Scientist: One phenylalanine of the target, D-3-phosphoglycerate dehydrogenase from Rhabditina, touches both helices of our 67-residue minibinder.

The target is MNVSAQVFGRTLAVLGLGRIGSEVAARLQAFGMRVIGYDPMITKEQAAAKNIELLSLDEIWPQADFITVHVPLIPATENLINAKTLAKCKKGVKIINVARGGIVNEQDLVDALNSGQAGGAAFDVFVEEPPKYRGLVEHPKAICTPHLGASTIDAQLRVATEIAENIVQLNNGNLLGVLNAKQVL

The starting binder is RSEFQELLDELVEEMFEMAEEVEEEERRYRRNGGDEESYRRLIRKLEEFKIFIKAAREIFLLLALLR

Backbone model:
Amino acid sequence: MNVSAQVFGRTLAVLGLGRIGSEVAARLQAFGMRVIGYDPMITKEQAAAKNIELLSLDEIWPQADFITVHVPLIPATENLINAKTLAKCKKGVKIINVARGGIVNEQDLVDALNSGQAGGAAFDVFVEEPPKYRGLVEHPKAICTPHLGASTIDAQLRVATEIAENIVQLNNGNLLGVLNAKQVL
Amino acid sequence: RSEFQELLDELVEEMFEMAEEVEEEERRYRRNGGDEESYRRLIRKLEEFKIFIKAAREIFLLLALLR
């Protein structure tokens, strides 16, 4: 499968355009993705300066091939991705959460993966860590990695080395660092 | 060599370059006796590296999802 063909020209929706969300947007634009965004705290001019079309959530759901969340976990964003919002998405949408557990309803996402409404999911965060709910972490359409904190210089260097090694091994067909590699291979 | 593979190589290379920059700023901080200006530069570089690490992890996850 040619990964570049699967991302080039596809639409990535970035929910939350803070420092991390903006960095993700810039990097994936370099891979040829079209980026649309949602952030109530920035202007369309600020987003356009980064080549991001700022949209409402209702405009985002039907356009996105991939949705990545980078919003804080607050009452307004708890369960932001749920059965109702997933139903508004393109069939086969892929959901990525490396921000906070709880922004995506885990049971609703599993139900959408089972029905085909969601085509895949990638998670580094969960409602509980380690996760008690096993439906997502054991799902064959979900890629899950452990959430590792990096509070010291040495810890950050180790995490960076691990990510680089994981990328290299992925090109060799190995899912190094993936919790559910057995289920998804 | 595809353009996609070149972008991946650049990402990995940038990761190691930023790691070296963090290490250099740490050495400068120690050499300067831990002064406030050196401390602020080190903390800024560490924050930049943390942001990059999170973006790189997301790119890995997306690639793993699409394999």

How do they meet?

Colleague: That residue is the target's Phe31. The binder's second helix runs past it and reaches the target's strands, while the first lies against target helices. All structures and binding effects here are computed, and none is measured. Each design is compared with the template, the best so far.

Scientist: What do Q5H in the first helix and F49H in the second do?

Colleague: Predicted binding is essentially unchanged, so the template stays. His5 hydrogen-bonds to target Asn171, which Gln5 only grazed. His49 trades packing on target Gln156, Leu157 and Ala160 for a hydrogen bond to Gln156, so gains and losses may cancel.

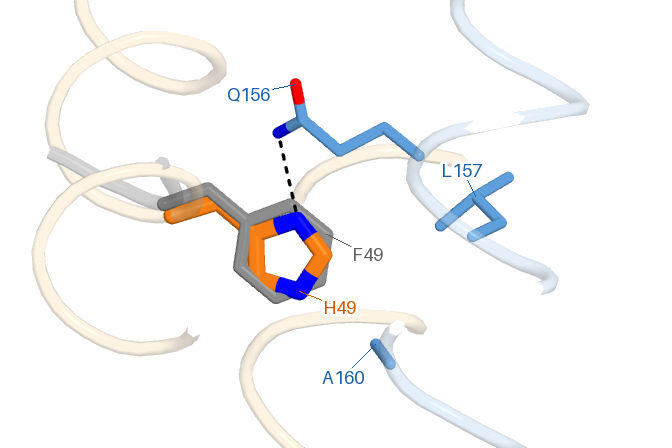
F49H beside target Gln156, Leu157 and Ala160, with the old side chain gray, the new orange and target residues blue. The close-ups each come from a single predicted structure, whose polar contacts are dashed; some don't hold up in repeat predictions, and the text doesn't count them.

Scientist: And E48D with A56F, both in the second helix?

Colleague: The calculation is indifferent, and neither is kept. Asp48 forms a salt bridge with target Arg19 that Glu48 lacked. Phe56 reaches target Ile163, Ala164 and Ile167, but binder Met15 and Phe16 lose contacts there, perhaps offsetting the gain.

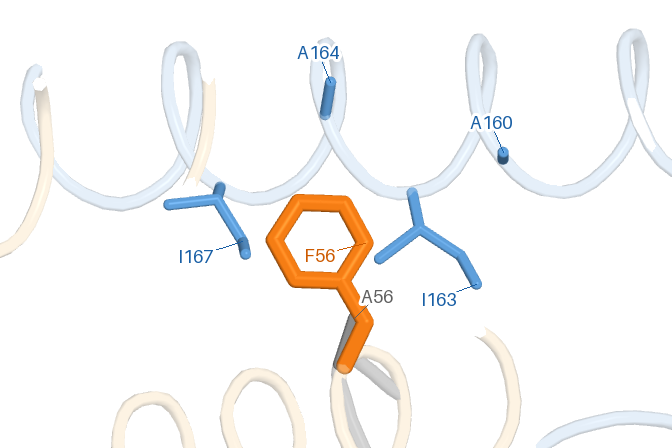
A56F with target Ile163, Ala164 and Ile167.

Scientist: What about E23K in the first helix and R67M at the tail?

Colleague: Predicted binding is improved, and this becomes the template. Lys23 lies against target Leu157, as the glutamate did. Met67 gives up arginine's hydrogen bond to the target's Val184 backbone, keeps Leu170 and Leu175, and adds Val3 and Gly173. That nonpolar patch plausibly suits methionine, though either mutation could be responsible.

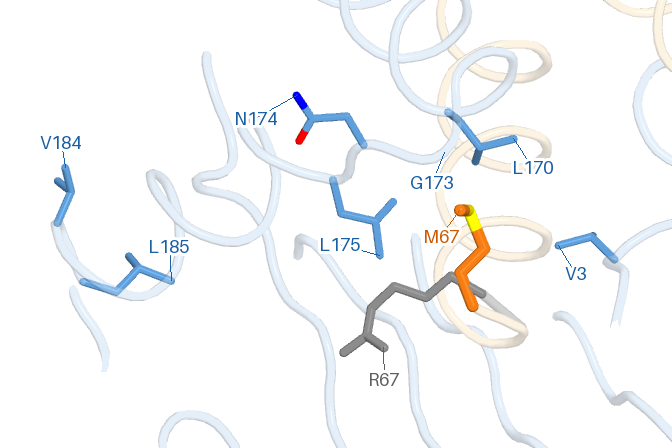
R67M among target Val3, Leu170, Gly173 and Leu175.

Scientist: Suppose we make L7A and E48A?

Colleague: The predicted effect is neutral, and the template stands. In the first helix, Ala7 still touches target Ala30 and Phe31, while Ala48 only brushes Arg19, where glutamate had no stable contact. Neither long side chain seems essential.

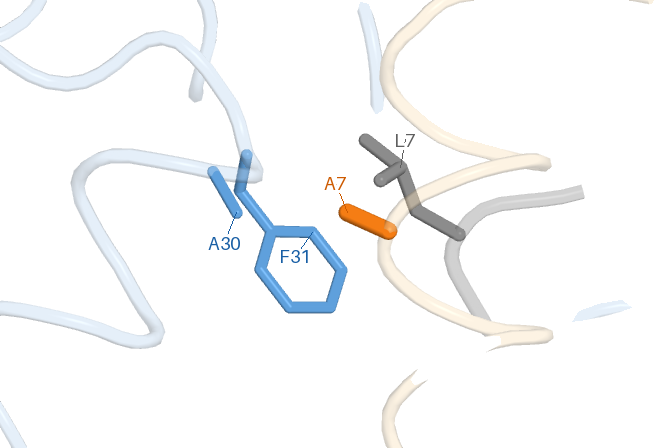
L7A against target Ala30 and Phe31.

Scientist: How do F16Y and I53T fare?

Colleague: They are favored by the calculation, and both carry forward. Tyr16, in the first helix, keeps the ring's contact with target Ala164. Thr53, in the second, still touches target Ala160 and replaces packing on Gln156 with a hydrogen bond. A hydroxyl suits that amide, but the pair shares the credit.

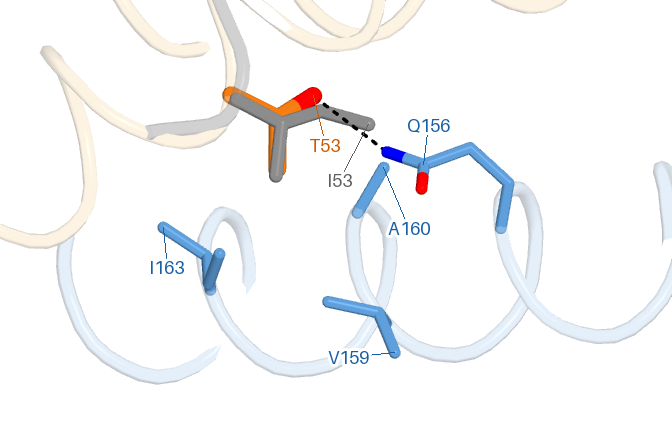
I53T near target Gln156 and Ala160.

Scientist: Next, L11I in the first helix with E48D?

Colleague: The predicted effect is positive, giving a new template. Ile11 rests on target Phe31 as leucine did, and Asp48 again pairs with Arg19. Opposite charges may help, but that bridge brought no net gain alongside A56F, so its share is uncertain.

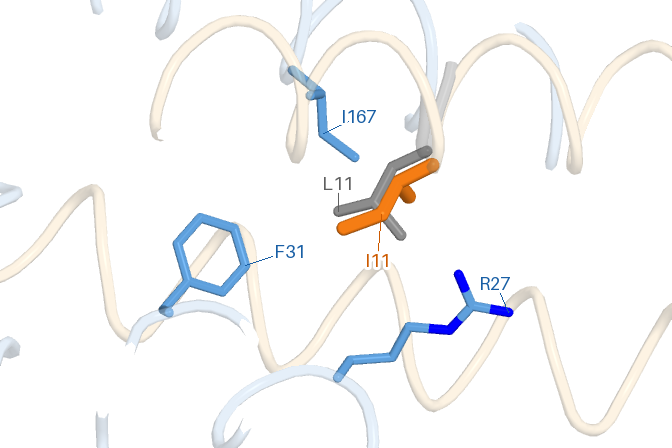
L11I beside target Arg27, Phe31 and Ile167.

Scientist: What happens with M15V and L61F, one in each helix?

Colleague: Predicted binding is reduced, so both are dropped. Val15 swaps target Ile163 for Ala164. Leu61 only skimmed the target's strands, whereas Phe61 presses on Ile96, Ala122, Phe123 and their neighbors. Hydrogen bonds to target Asn171 and Gln156 disappear, so the ring may be disturbing the fit.

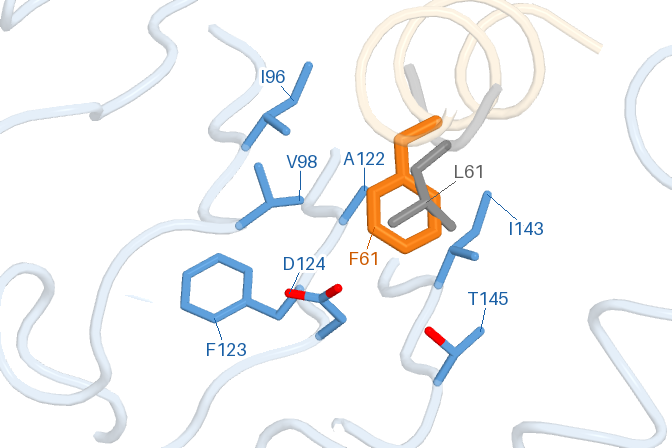
L61F against target Ile96, Ala122, Phe123 and Asp124.

Scientist: And L8E with D9E in the first helix?

Colleague: The calculation disfavors them, and the template holds. Leu8 sat on target Phe31, Ile167 and Asn171, and Asp9 hydrogen-bonded to Asn171. Now the binder shifts, with Glu8 on target Leu148 and Glu9 lacking a stable partner. A charge probably fits poorly in leucine's largely nonpolar spot.

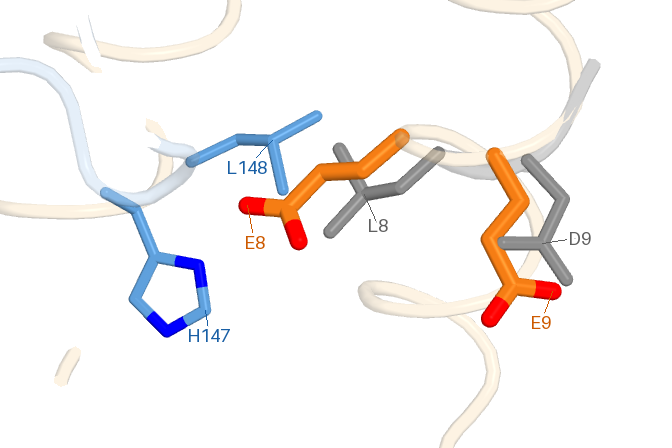
L8E and D9E near target His147 and Leu148, with the old binder overlaid on the new pose.

Scientist: What of F49S and I51E in the second helix?

Colleague: Their predicted effect is negative, so neither stays. Ser49 hydrogen-bonds to target Gln156, and Glu51 adds a salt bridge with Arg19 while keeping isoleucine's contacts with Arg19 and Ile20. Lost hydrophobic bulk may outweigh these bonds, although His49 gave up the same packing without a net cost.

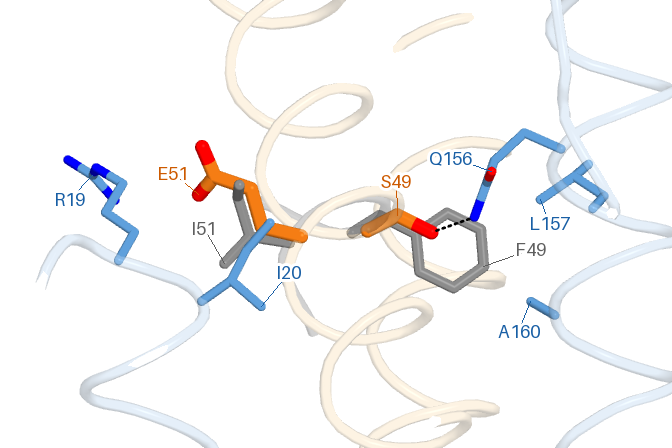
F49S and I51E with target Arg19, Ile20, Gln156 and Leu157.

Scientist: Does T53M alone change anything?

Colleague: Predicted binding is about the same, and Thr53 remains. Methionine gives up the hydrogen bond to target Gln156 and settles on Val159, Ala160 and Ile163. Apparently either polar or nonpolar contact serves here.

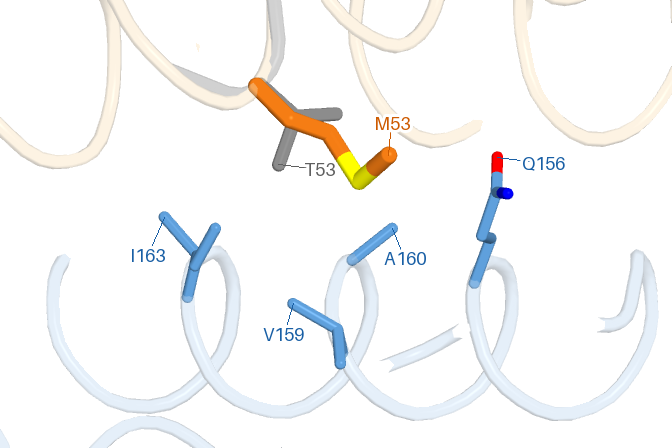
T53M beside target Gln156, Val159, Ala160 and Ile163.

Scientist: How about L65A, late in the second helix?

Colleague: It is strongly disfavored by the calculation and is discarded. Leu65 lay against target Lys94, Gly120, Ala121 and Ile143, a surface alanine hardly reaches. Binder Arg57 also loses hydrogen bonds. This lone mutation suggests that leucine anchors the helix on the strands.

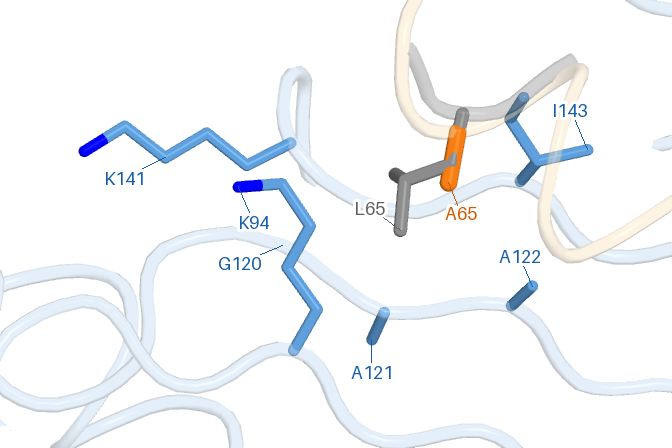
L65A facing target Lys94, Gly120, Ala121 and Ile143.

Scientist: And D9F with Y16Q?

Colleague: Predicted binding is reduced, leaving the template as it is. Phe9 leans on target Asn171 but cannot make aspartate's hydrogen bond, and Gln16 loses tyrosine's contact with Ala164. Either loss could matter.

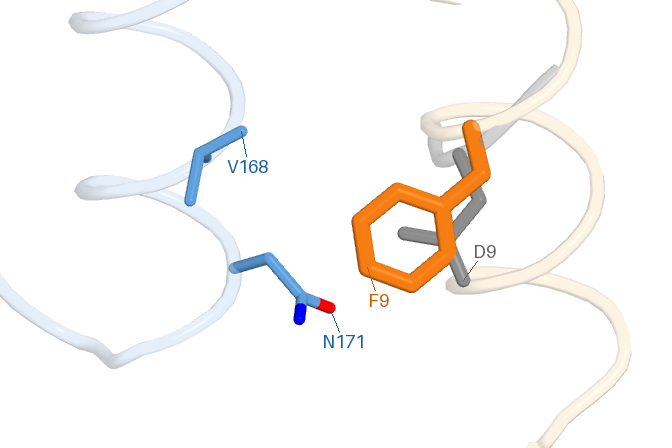
D9F near target Val168 and Asn171.

Scientist: What does R57Q do, midway along the second helix?

Colleague: The calculation favors it, and it joins the template. Arg57 had a salt bridge with target Asp124 and hydrogen bonds to Thr145 and the Pro146 backbone. Gln57 hydrogen-bonds to Asp124 and Thr145 and still touches Ile163. A shorter, neutral side chain may be easier to bury while satisfying those polar groups.

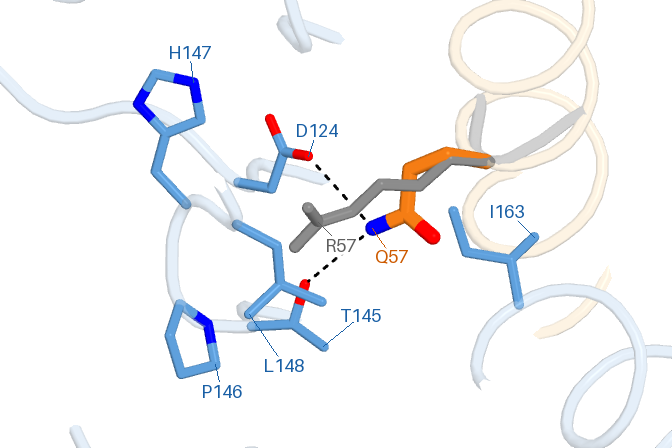
R57Q with target Asp124, Thr145, Pro146 and Ile163.

Scientist: What about F4P, near the start of the first helix?

Colleague: The predicted effect is negative, so Phe4 stays. Its ring covered target Val3, Ser4 and Phe31, while proline reaches only Ser4 and Ala5. Lost aromatic packing is a likely cause, and proline may also alter the helix.

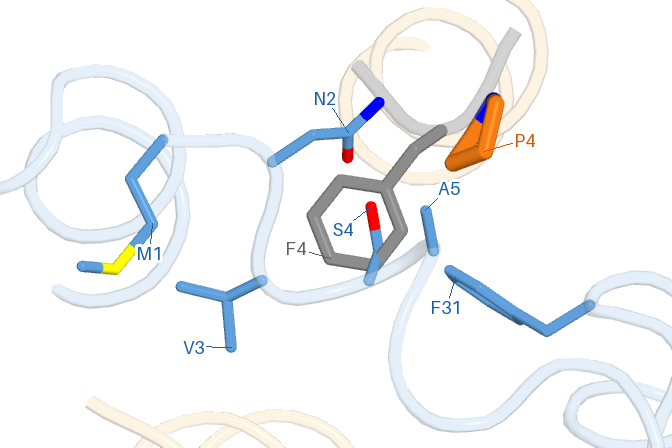
F4P beside target Val3, Ser4, Ala5 and Phe31.

Scientist: And D48L with M67Q?

Colleague: This design is disfavored by the calculation and set aside. Leu48 loses the salt bridge with target Arg19, though binder Glu47 takes it up. Gln67 keeps only Leu175 of methionine's target patch. That fits a nonpolar preference at the tail without isolating it.

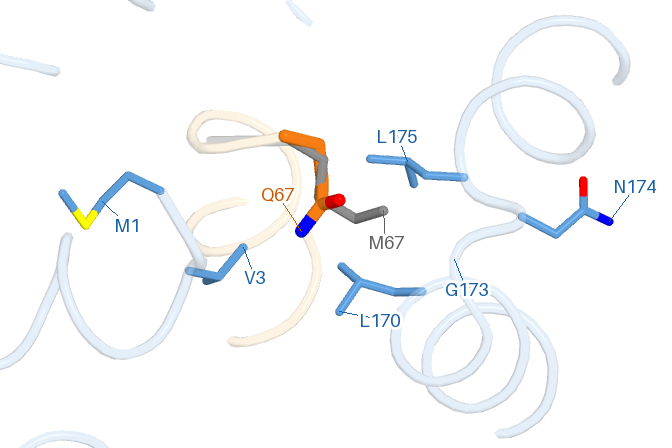
M67Q near target Val3, Leu170 and Leu175.

Scientist: How do F52M and L61I in the second helix turn out?

Colleague: Predicted binding is greatly reduced, and neither is retained. Met52 keeps target Arg27 but loses the ring's contact with Glu23. Ile61 trades target Asp124 for Ile96, Ala122, Phe123 and Thr145, while binder Glu58 loses Val98. Isoleucine's branching may fit badly, but the contacts don't explain so large a drop.

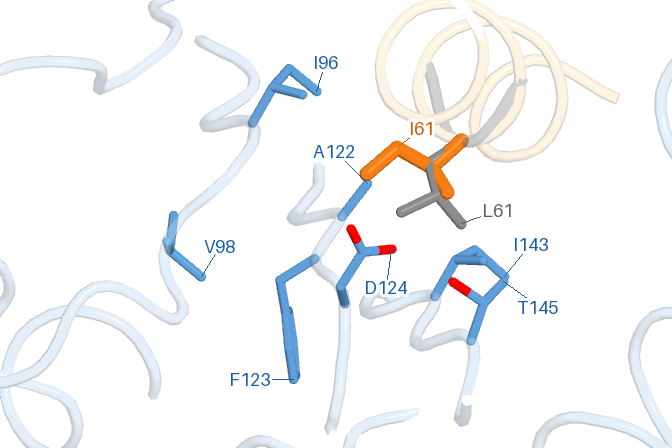
L61I with target Ile96, Ala122, Phe123 and Thr145.

Scientist: What about L46F, earlier in that helix?

Colleague: It leaves predicted binding essentially unchanged, so Leu46 stays. The ring keeps target Ile153 and Gln156 and adds Ser151 and Thr152. Covering those small polar residues seems to earn little.

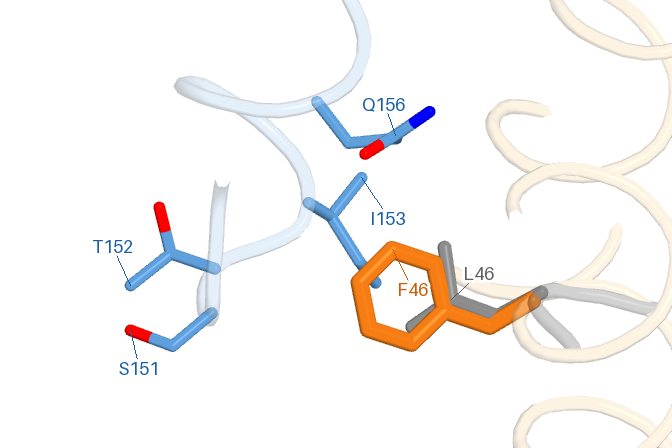
L46F along target Ser151, Thr152, Ile153 and Gln156.

Scientist: And L8D with L66F, near opposite ends of the binder?

Colleague: The predicted effect is strongly negative, and the template stands. Asp8 hydrogen-bonds to target Asn171 but loses Ile167, and binder Gln5 and Asp9 lose their bonds to Asn171. The new ring at 66 gains target Val7 but loses Lys94 and leucine's backbone hydrogen bond to Gln6. Charge beside target Phe31 may be costly, though the ring could share the blame.

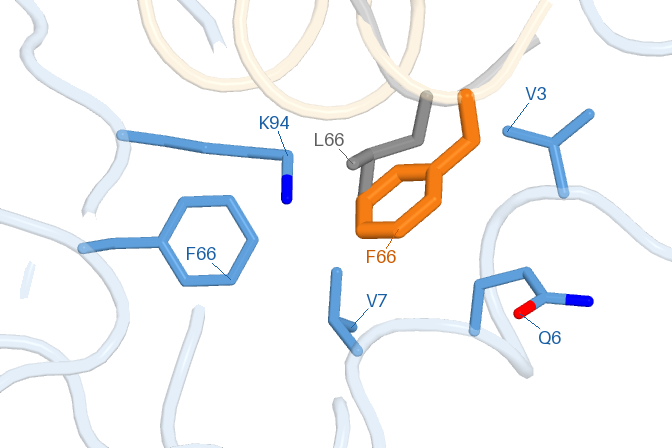
L66F among target Val3, Gln6, Val7, Phe66 and Lys94.

Scientist: Which design is best overall?

Colleague: The one carrying L11I, F16Y, E23K, E48D, I53T, R57Q and R67M. Its predicted binding is greatly improved over the start, and its modelled interface is confident.

Its sequence is RSEFQELLDEIVEEMYEMAEEVKEEERRYRRNGGDEESYRRLIRKLEDFKIFTKAAQEIFLLLALLM

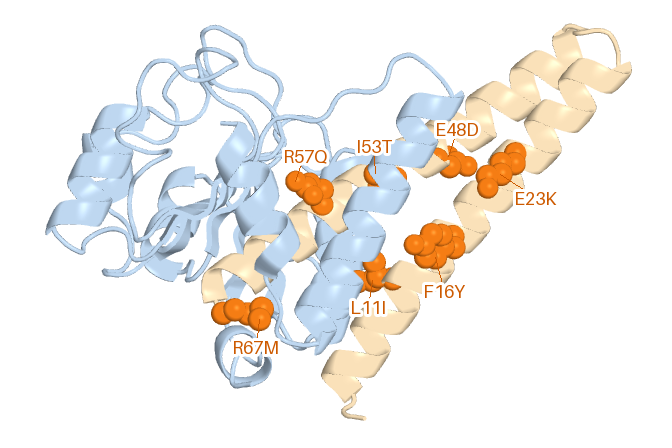
The final complex, with the target pale blue, the binder pale orange and side chains that differ from the start as orange spheres.

Scientist: So what does this target want from a binder?

Colleague: The predictions favor Leu65 on the target's strands, Phe4 against target Phe31, and neutral Gln57 bonding to target Asp124 and Thr145, each supported by a single mutation. Paired mutations point more tentatively to leucines at binder positions 8, 61 and 66, rings at 16 and 52, and methionine at 67. Binder Glu58, bonded to target Thr68 and His70, and Phe60, on target Ile167 and Leu170, also carry the modelled interface but are never varied. Positions 46 and 53 tolerate alternatives.

The calculation argues against alanine at 65 and proline at 4 and, less certainly, against acids at 8 and phenylalanine or isoleucine at 61. Added contacts alone do not ensure better predicted binding.